Target, a bacterial DUF2283 domain-containing protein: MKITVDKETDTLYFRLDENKIVESEEVRPGVIFDYDENDAVIGVEFLNVSSRTTKEDLSNMQFESA

Starting antibody Fv: VH: EVQLVQSGAEVKKPGESLKISCKGSGYTFDNYRIGWVRQMPGKGLEWMGIIITLNGETRYSPSFQGQVTISADKSITTAYLQWSSLKASDTAMYYCARYDPGNTIGYEHWGQGTLVTVSS VL: DIVMTQTPLSSPVTLGQPASISCRSSQSLVDFLGINRLYWLQQRPGQPPRLLIYEGSKRASGVPDRFSGSGAGTDFTLKISRVEAEDVGVYYCMQNEQSPTTFGGGTKVEIK

Predicted structure:
């Protein structure tokens, strides 16, 4: 899983695998799902991330394995 | 093959309007951004802004905010850069470039450029 | 805005010799994941820009290994180990850590 923050479009992006994206859909305002050829979600994009969280919270991202 | 094909060169007078285009092919247009870059004659590169092609949201460099309009028509996989009233200082080469928000590679694919000449 | 300063402005080089280009940013280009959001572009005469290096040091697809990027934070270097005739052009650094995206002023590489 790859996480990126794109400051050019204020996007937080979770890429779940490296397969080709063949379709994208804005499922809610500012939330985009990216799909592979098997209709599986392989990317999730959050637009306007600076209005959803703070720089401090974004910089303090925690990952816990279950 | 990913391609960005831009509209042809333009020769205009001050005060005229103009809309130039950037057509993407060989990829899913909706899941990439299109950015616009200006290069004045003999000068370096300047980022103008970027569009989220899926929903039409734009971000502009402060230097270009209110000076140009970036838009897209995803039904024909085309992005646009337009002026309502050209100035002689708008004489430049204009590039579009494709941006993948899902990685850190940046602007990997570029259009061939559109030369805009504005003179009286 | 993050100011990007390139040196030298011009780099005349003998064929087969190395070239080195410096880029300094007015602020750190390290994002919250620790990635340097620094890019190197090549613009050959009469051509659009071409991506060479991303993340400060990673070569883009199809870029020869004679191009290497190094540095971190605010100080970055592009090196061409052995300059070839096709390497003539203007090289730009670019950052997208902070909006707006900004470029360095460019460095012209030419054969002397």
């Amino acid at each position: 899983m790859k996480i990126t923050v794109d400051k050019e479009t204020d996007t937080l992006y979770f890429r779940l695998d490296e397969n080709k994206i063949v379709e994208s859909e804005e499922v809610r305002p500012g939330v985009i799902f990216d799909y592979d050829e098997n209709d599986a979600v392989i990317g999730v994009e959050f637009l306007n991330v600076s209005s959803r969280t703070t720089k401090e919270d974004l910089s303090n991202m925690q990952f816990e394995s279950a | 093959e990913v391609q960005l094909v831009q509209s042809g060169a333009e020769v205009k007078k001050p005060g005229e309007s103009l809309k130039i285009s950037c057509k993407g092919s060989g990829y899913t247009f909706d899941n990439y951004r299109i950015g616009w870059v200006r290069q004045m004659p003999g000068k370096g590169l300047e980022w103008m802004g970027i569009i989220i092609t899926l929903n039409g949201e734009t971000r502009y460099s402060p230097s270009f905010q209110g000076q140009v309009t970036i838009s897209a028509d995803k039904s024909i996989t085309t992005a646009y850069l337009q002026w309502s009233s050209l100035k002689a200082s708008d004489t430049a080469m204009y590039y579009c470039a494709r941006y993948d928000p899902g990685n850190t590679i940046g602007y990997e694919h570029w259009g061939q450029g559109t030369l805009v000449t504005v003179s009286s | 805005d993050i100011v990007m300063t390139q040196t030298p402005l011009s780099s005349p080089v003998t064929l087969g010799q190395p070239a080195s280009i410096s880029c300094r940013s007015s602020q750190s280009l390290v994002d919250f994941l620790g990635i340097n959001r620094l890019y190197w572009l090549q613009q050959r005469p009469g051509q659009p820009p071409r991506l060479l290096i991303y993340e400060g040091s990673k070569r883009a697809s199809g870029v020869p290994d004679r191009f290497s990027g190094s540095g971190a934070g605010t100080d970055f270097t592009l090196k061409i180990s052995r300059v070839e005739a096709e390497d003539v052009g203007v090289y730009y650094c670019m950052q997208n850590e902070q909006s707006p995206t900004t470029f360095g002023g460019g460095t012209k590489v030419e054969i002397k």

The site centred on the target's D6 to T11 turn and the neighbouring strands, extending to K20 to E26, E45 to N48, and helical residues L58 and S59. Binder residues carry H: (heavy) or L: (light), target residues have no prefix, and numbering is sequential along each chain. Binding was never measured; all structures and outcomes were computed predictions.

## Mutant 1: H:E57Q

The binder with H:E57Q was a stronger predicted hit than the starting design and became the incumbent. In CDR-H2, the glutamate had sat close to the like-charged E26. Glutamine instead hydrogen-bonded to N48, while H:R59 switched from N48 to the K7 backbone. Relief of charge repulsion probably contributed.

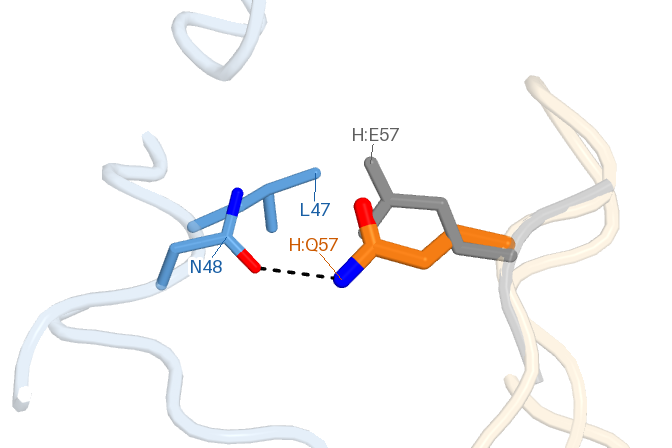
H:E57Q, with the old side chain gray, the new one orange, and target residues L47 and N48 blue. These views use one predicted model apiece and draw its polar contacts as dashes; the text counts only contacts that most of the models share.

## Mutant 2: H:Y99S

Versus the incumbent, the H:Y99S variant was predicted to bind about equally well and was not kept. The CDR-H3 tyrosine had lain against D6 and E8, hydrogen-bonding to D6, whereas serine made no lasting contact. H:N103 picked up a hydrogen bond to D6, which may have compensated.

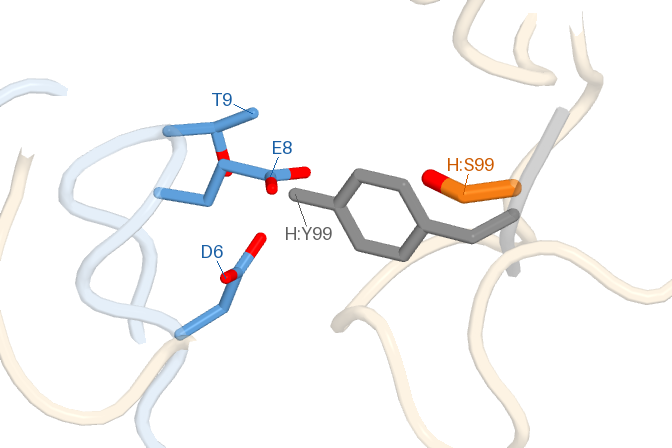
H:Y99S with target residues D6, E8 and T9.

## Mutant 3: H:Q57Y and H:Y99R

With H:Q57Y and H:Y99R, modelled binding held roughly steady, and the incumbent stayed. H:Y57 kept the hydrogen bond to N48 and added packing against L47 and N48, while H:R99 formed salt bridges with D6 and E8. Losses elsewhere, including the hold of H:R33 on T9, may have offset these contacts.

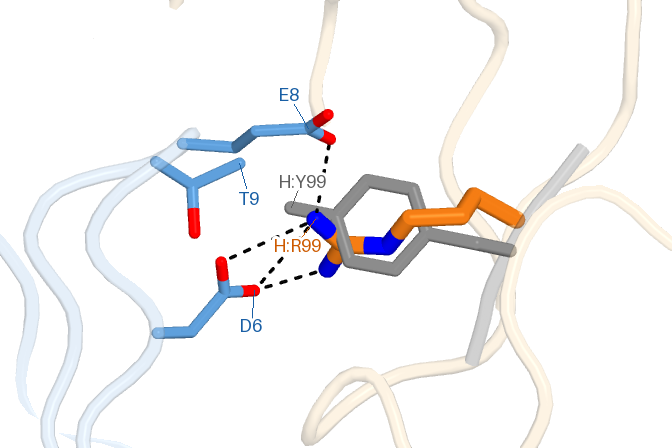
H:Y99R beside target residues D6, E8 and T9.

## Mutant 4: L:N96D

With L:N96D, the modelled complex seemed more loosely bound, and the mutation was dropped. This CDR-L3 residue still touched E8 but lost its hydrogen bond to it. The bonds from H:W47 to E8, H:Y99 to D6 and L:R37 to the V5 backbone also disappeared. A carboxylate probably suited this already acidic turn poorly.

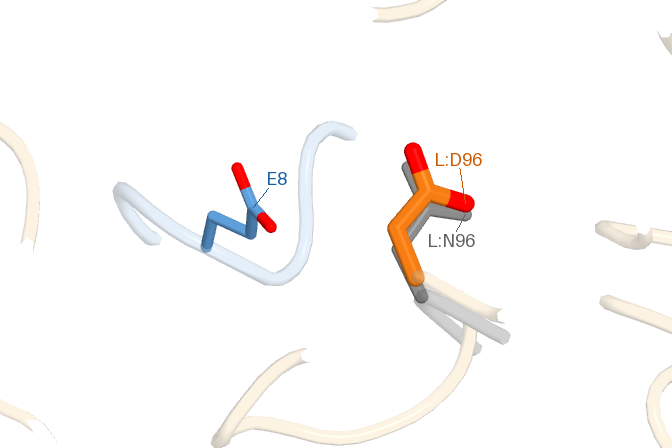
L:N96D with target residue E8.

## Mutant 5: H:N103W and L:E97H

Compared with the incumbent, the binder carrying H:N103W and L:E97H showed a predicted loss of affinity and was set aside. In CDR-H3, tryptophan rested against K2, R15 and E18, where asparagine had only grazed K2 and T4. In CDR-L3, histidine gave up the salt bridge and backbone hydrogen bond to K7. That loss may have outweighed the added packing, though neither mutation was tested alone.

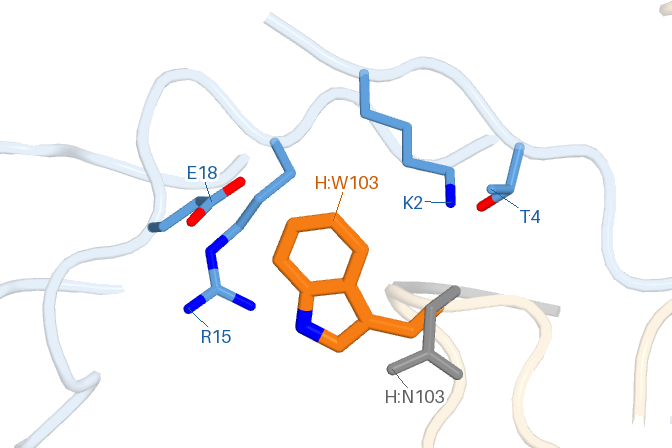
H:N103W among target residues K2, T4, R15 and E18.

## Mutant 6: L:F32I and L:L33F

The binder with L:F32I and L:L33F was a stronger predicted hit than the incumbent, and both CDR-L1 mutations were carried forward. L:F32 had contacted V5, L58, S59 and M61; isoleucine retained L58 and S59. The new L:F33 covered I3, T4, V5 and M61, where leucine had merely brushed I3 and M61. Together they seemed to fill this largely hydrophobic patch more completely.

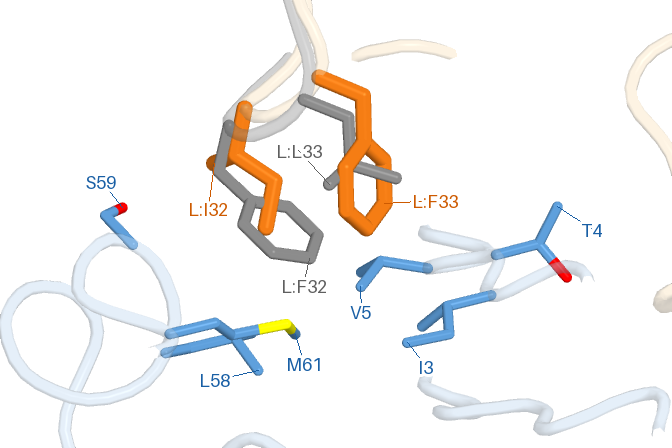
L:F32I and L:L33F with target residues I3, T4, V5, L58, S59 and M61.

## Mutant 7: H:R33D

Versus the incumbent, the H:R33D variant was predicted to be a far weaker binder and was discarded. The CDR-H1 arginine had hydrogen-bonded to T9 and T11 and formed a salt bridge with E45. Aspartate scarcely reached T9, and was presumably both too short and unsuitably charged to sustain that network.

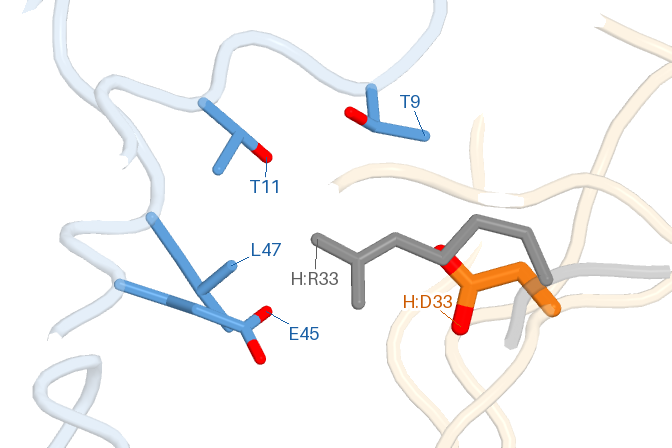
H:R33D with target residues T9, T11, E45 and L47.

## Mutant 8: L:I32F and L:E97A

With L:I32F and L:E97A, computed binding weakened, so neither was kept. The restored phenylalanine contacted L58 and S59, just as isoleucine had. Alanine lost the salt bridge and backbone hydrogen bond to K7. As in mutant 5, losing that pairing was a plausible cause, but was not isolated.

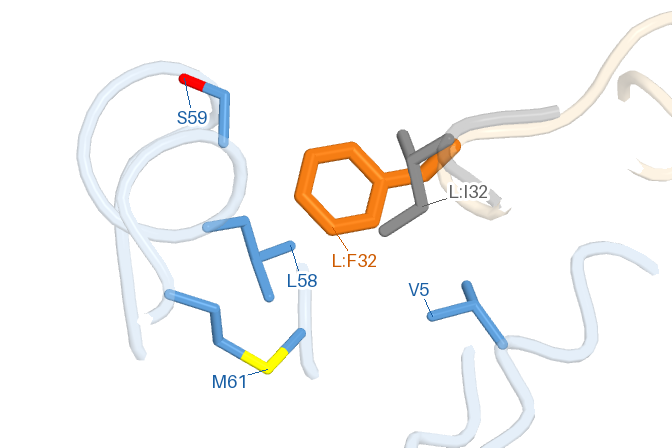
L:I32F near target residues V5, L58, S59 and M61.

## Mutant 9: H:R59L and L:S99T

With H:R59L and L:S99T, the predicted complex seemed more loosely bound, and the incumbent stood. Leucine in CDR-H2 could not reproduce the arginine's hydrogen bond to the K7 backbone and only skimmed K7 and E8. In CDR-L3, threonine remained as marginal to K7 as serine had been, making the arginine's removal the likelier cause.

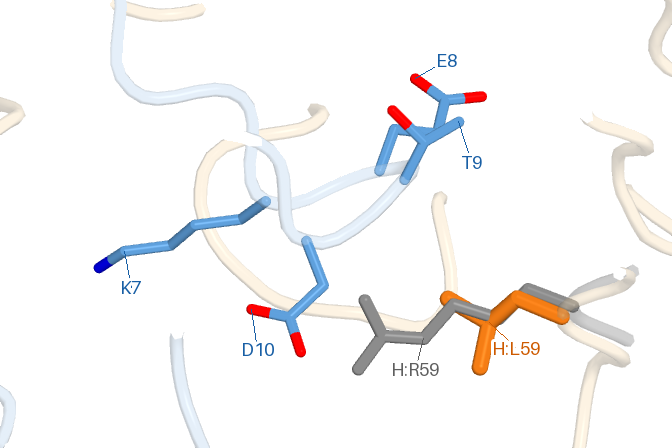
H:R59L with target residues K7, E8, T9 and D10.

## Mutant 10: H:F29K

Compared with the incumbent, the binder carrying H:F29K showed a predicted gain in affinity and replaced it. The CDR-H1 phenylalanine had made no stable target contact, whereas lysine lay against I21. H:N31 left I21 to pack against I32 and hydrogen-bond to D34 and E45, while H:T28 released I21 and V22. The benefit may have come from this rearrangement of the loop's contacts.

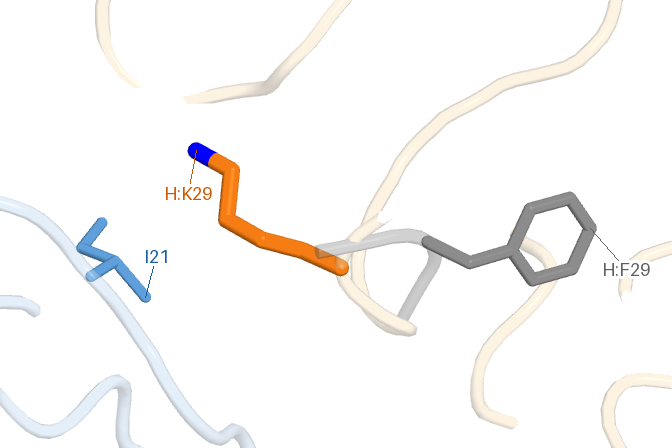
H:F29K beside target residue I21.

## Mutant 11: H:D30E and H:I52R

The binder with H:D30E and H:I52R was a far weaker predicted hit than the incumbent and was rejected. Either acid at H:30 only grazed S24. In CDR-H2, isoleucine had nestled against T9 and L47; arginine contacted I32 and L47 and bonded to T11 and E45. Meanwhile H:R33 lost its hydrogen bond to T11, suggesting that the two arginines competed for the same partners.

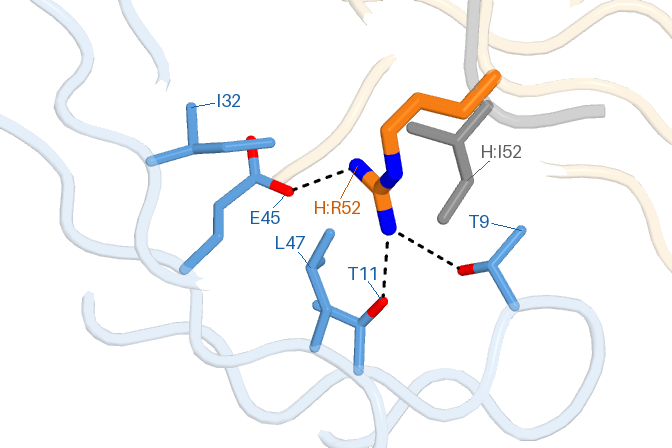
H:I52R among target residues T9, T11, I32, E45 and L47.

## Mutant 12: H:Y99R and L:S99F

Versus the incumbent, the variant with H:Y99R and L:S99F was predicted to be the stronger binder, and both were adopted. Arginine replaced the tyrosine's hydrogen bonds to D6 and E8 with salt bridges. Phenylalanine packed against E8, where serine had only brushed K7. Since H:Y99R had brought no net gain alongside H:Q57Y, the improvement may have depended on the phenylalanine or on the changed background.

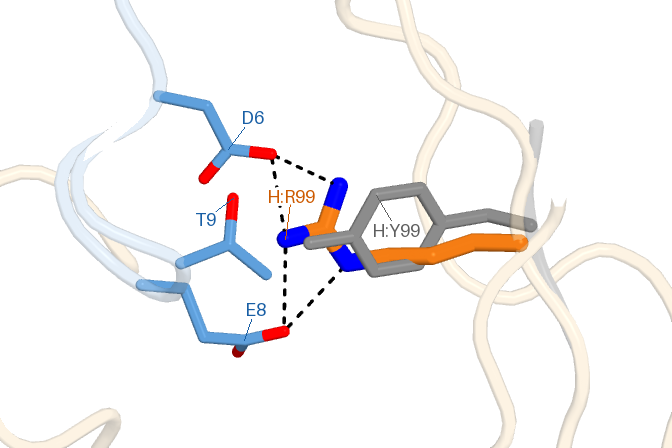
H:Y99R with target residues D6, E8 and T9.

## Mutant 13: H:D30Y and H:N31I

With H:D30Y and H:N31I, modelled binding weakened, and the pair was dropped. Tyrosine exchanged the aspartate's hydrogen bonds to S24 for packing against E23. Isoleucine touched S24 and I32 but lacked the asparagine's bonds to D34 and E45. Added bulk in CDR-H1 apparently did not make up for these polar interactions.

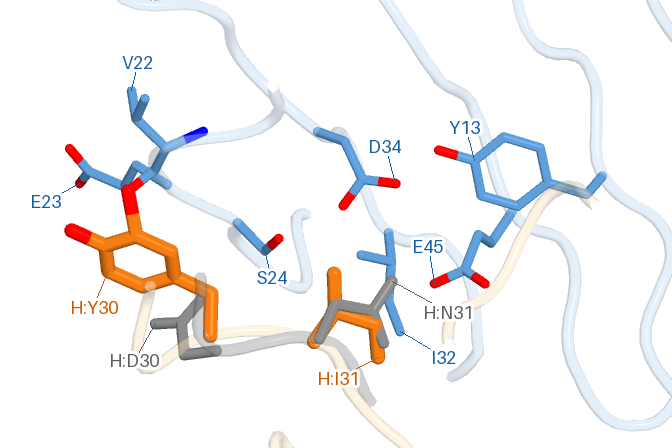
H:D30Y and H:N31I with target residues including E23, S24, I32, D34 and E45.

## Mutant 14: H:I52Y

With H:I52Y, the computed complex seemed more loosely bound, so isoleucine stayed. Tyrosine preserved the packing against T9 and L47 and added a hydrogen bond to the T9 backbone. However, H:R33 lost its bond to T11, and H:I50 lost contact with E8. As with arginine here, a larger side chain probably disturbed its neighbours.

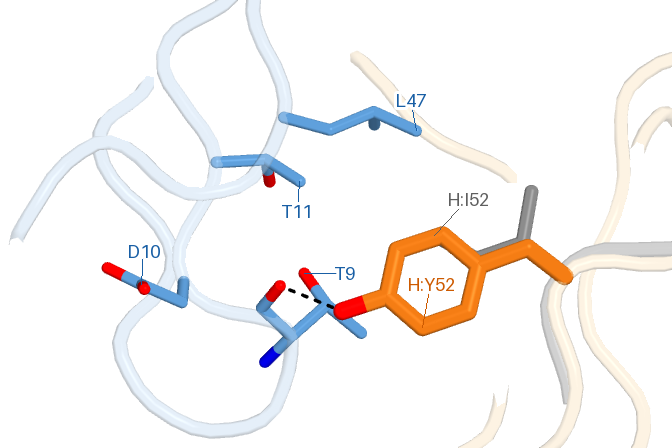
H:I52Y near target residues T9, D10, T11 and L47.

## Mutant 15: H:P101M and H:Y107S

Compared with the incumbent, the binder carrying H:P101M and H:Y107S showed a large predicted loss of affinity, and neither CDR-H3 mutation was kept. Methionine extended the proline's contact with Y13 to D6 and T11. Serine lost both the tyrosine's hydrogen bond to E8 and its packing there. Weaker enclosure of E8, loss of proline's rigidity, or both could have been responsible.

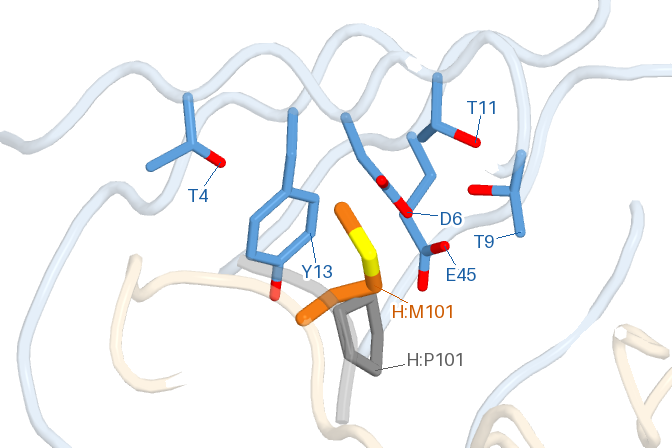
H:P101M with target residues including D6, T11 and Y13.

## Overall best design

The best design came from mutant 12 and carried H:F29K, H:E57Q, H:Y99R, L:F32I, L:L33F and L:S99F. It was predicted to bind far better than the start, with a confidently modelled interface.

Final sequence: VH: EVQLVQSGAEVKKPGESLKISCKGSGYTKDNYRIGWVRQMPGKGLEWMGIIITLNGQTRYSPSFQGQVTISADKSITTAYLQWSSLKASDTAMYYCARRDPGNTIGYEHWGQGTLVTVSS VL: DIVMTQTPLSSPVTLGQPASISCRSSQSLVDIFGINRLYWLQQRPGQPPRLLIYEGSKRASGVPDRFSGSGAGTDFTLKISRVEAEDVGVYYCMQNEQFPTTFGGGTKVEIK

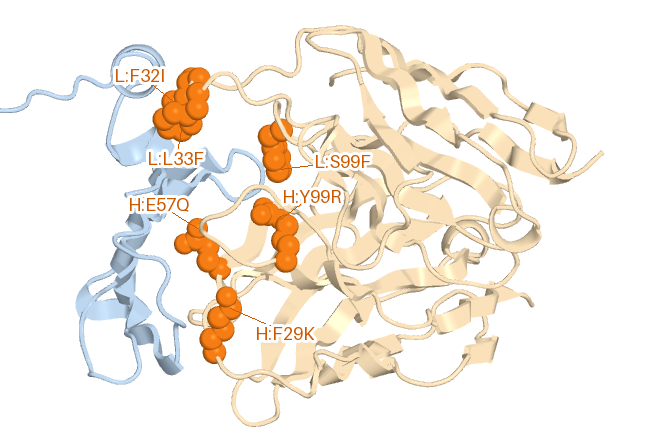
The final complex, with the target pale blue, the binder pale orange, and side chains that differ from the start as orange spheres.

## What the predictions favored

The predictions favored surrounding the acidic turn with hydrogen-bond donors, aromatic rings and well-placed positive charge. H:W47, H:Y107, L:F99 and L:T101 enclosed E8, H:R59 held the turn's backbone, and H:R33 linked T11 and E45. H:R99 paired with D6 and E8, although that position had also tolerated serine. K7 appeared to call for an acid at L:97.

Elsewhere, they favored compact hydrophobic packing at H:52, the L:I32 and L:F33 pair over the patch around V5 and L58, and a neutral polar residue at H:57. In CDR-H1, they favored lysine at H:29 and small hydrogen-bonding side chains at H:30 and H:31. The changes to avoid were acids at H:33, H:57 or L:96, bulkier residues at H:52, and combinations that traded established polar bonds to K7, E8 or E45 for extra packing.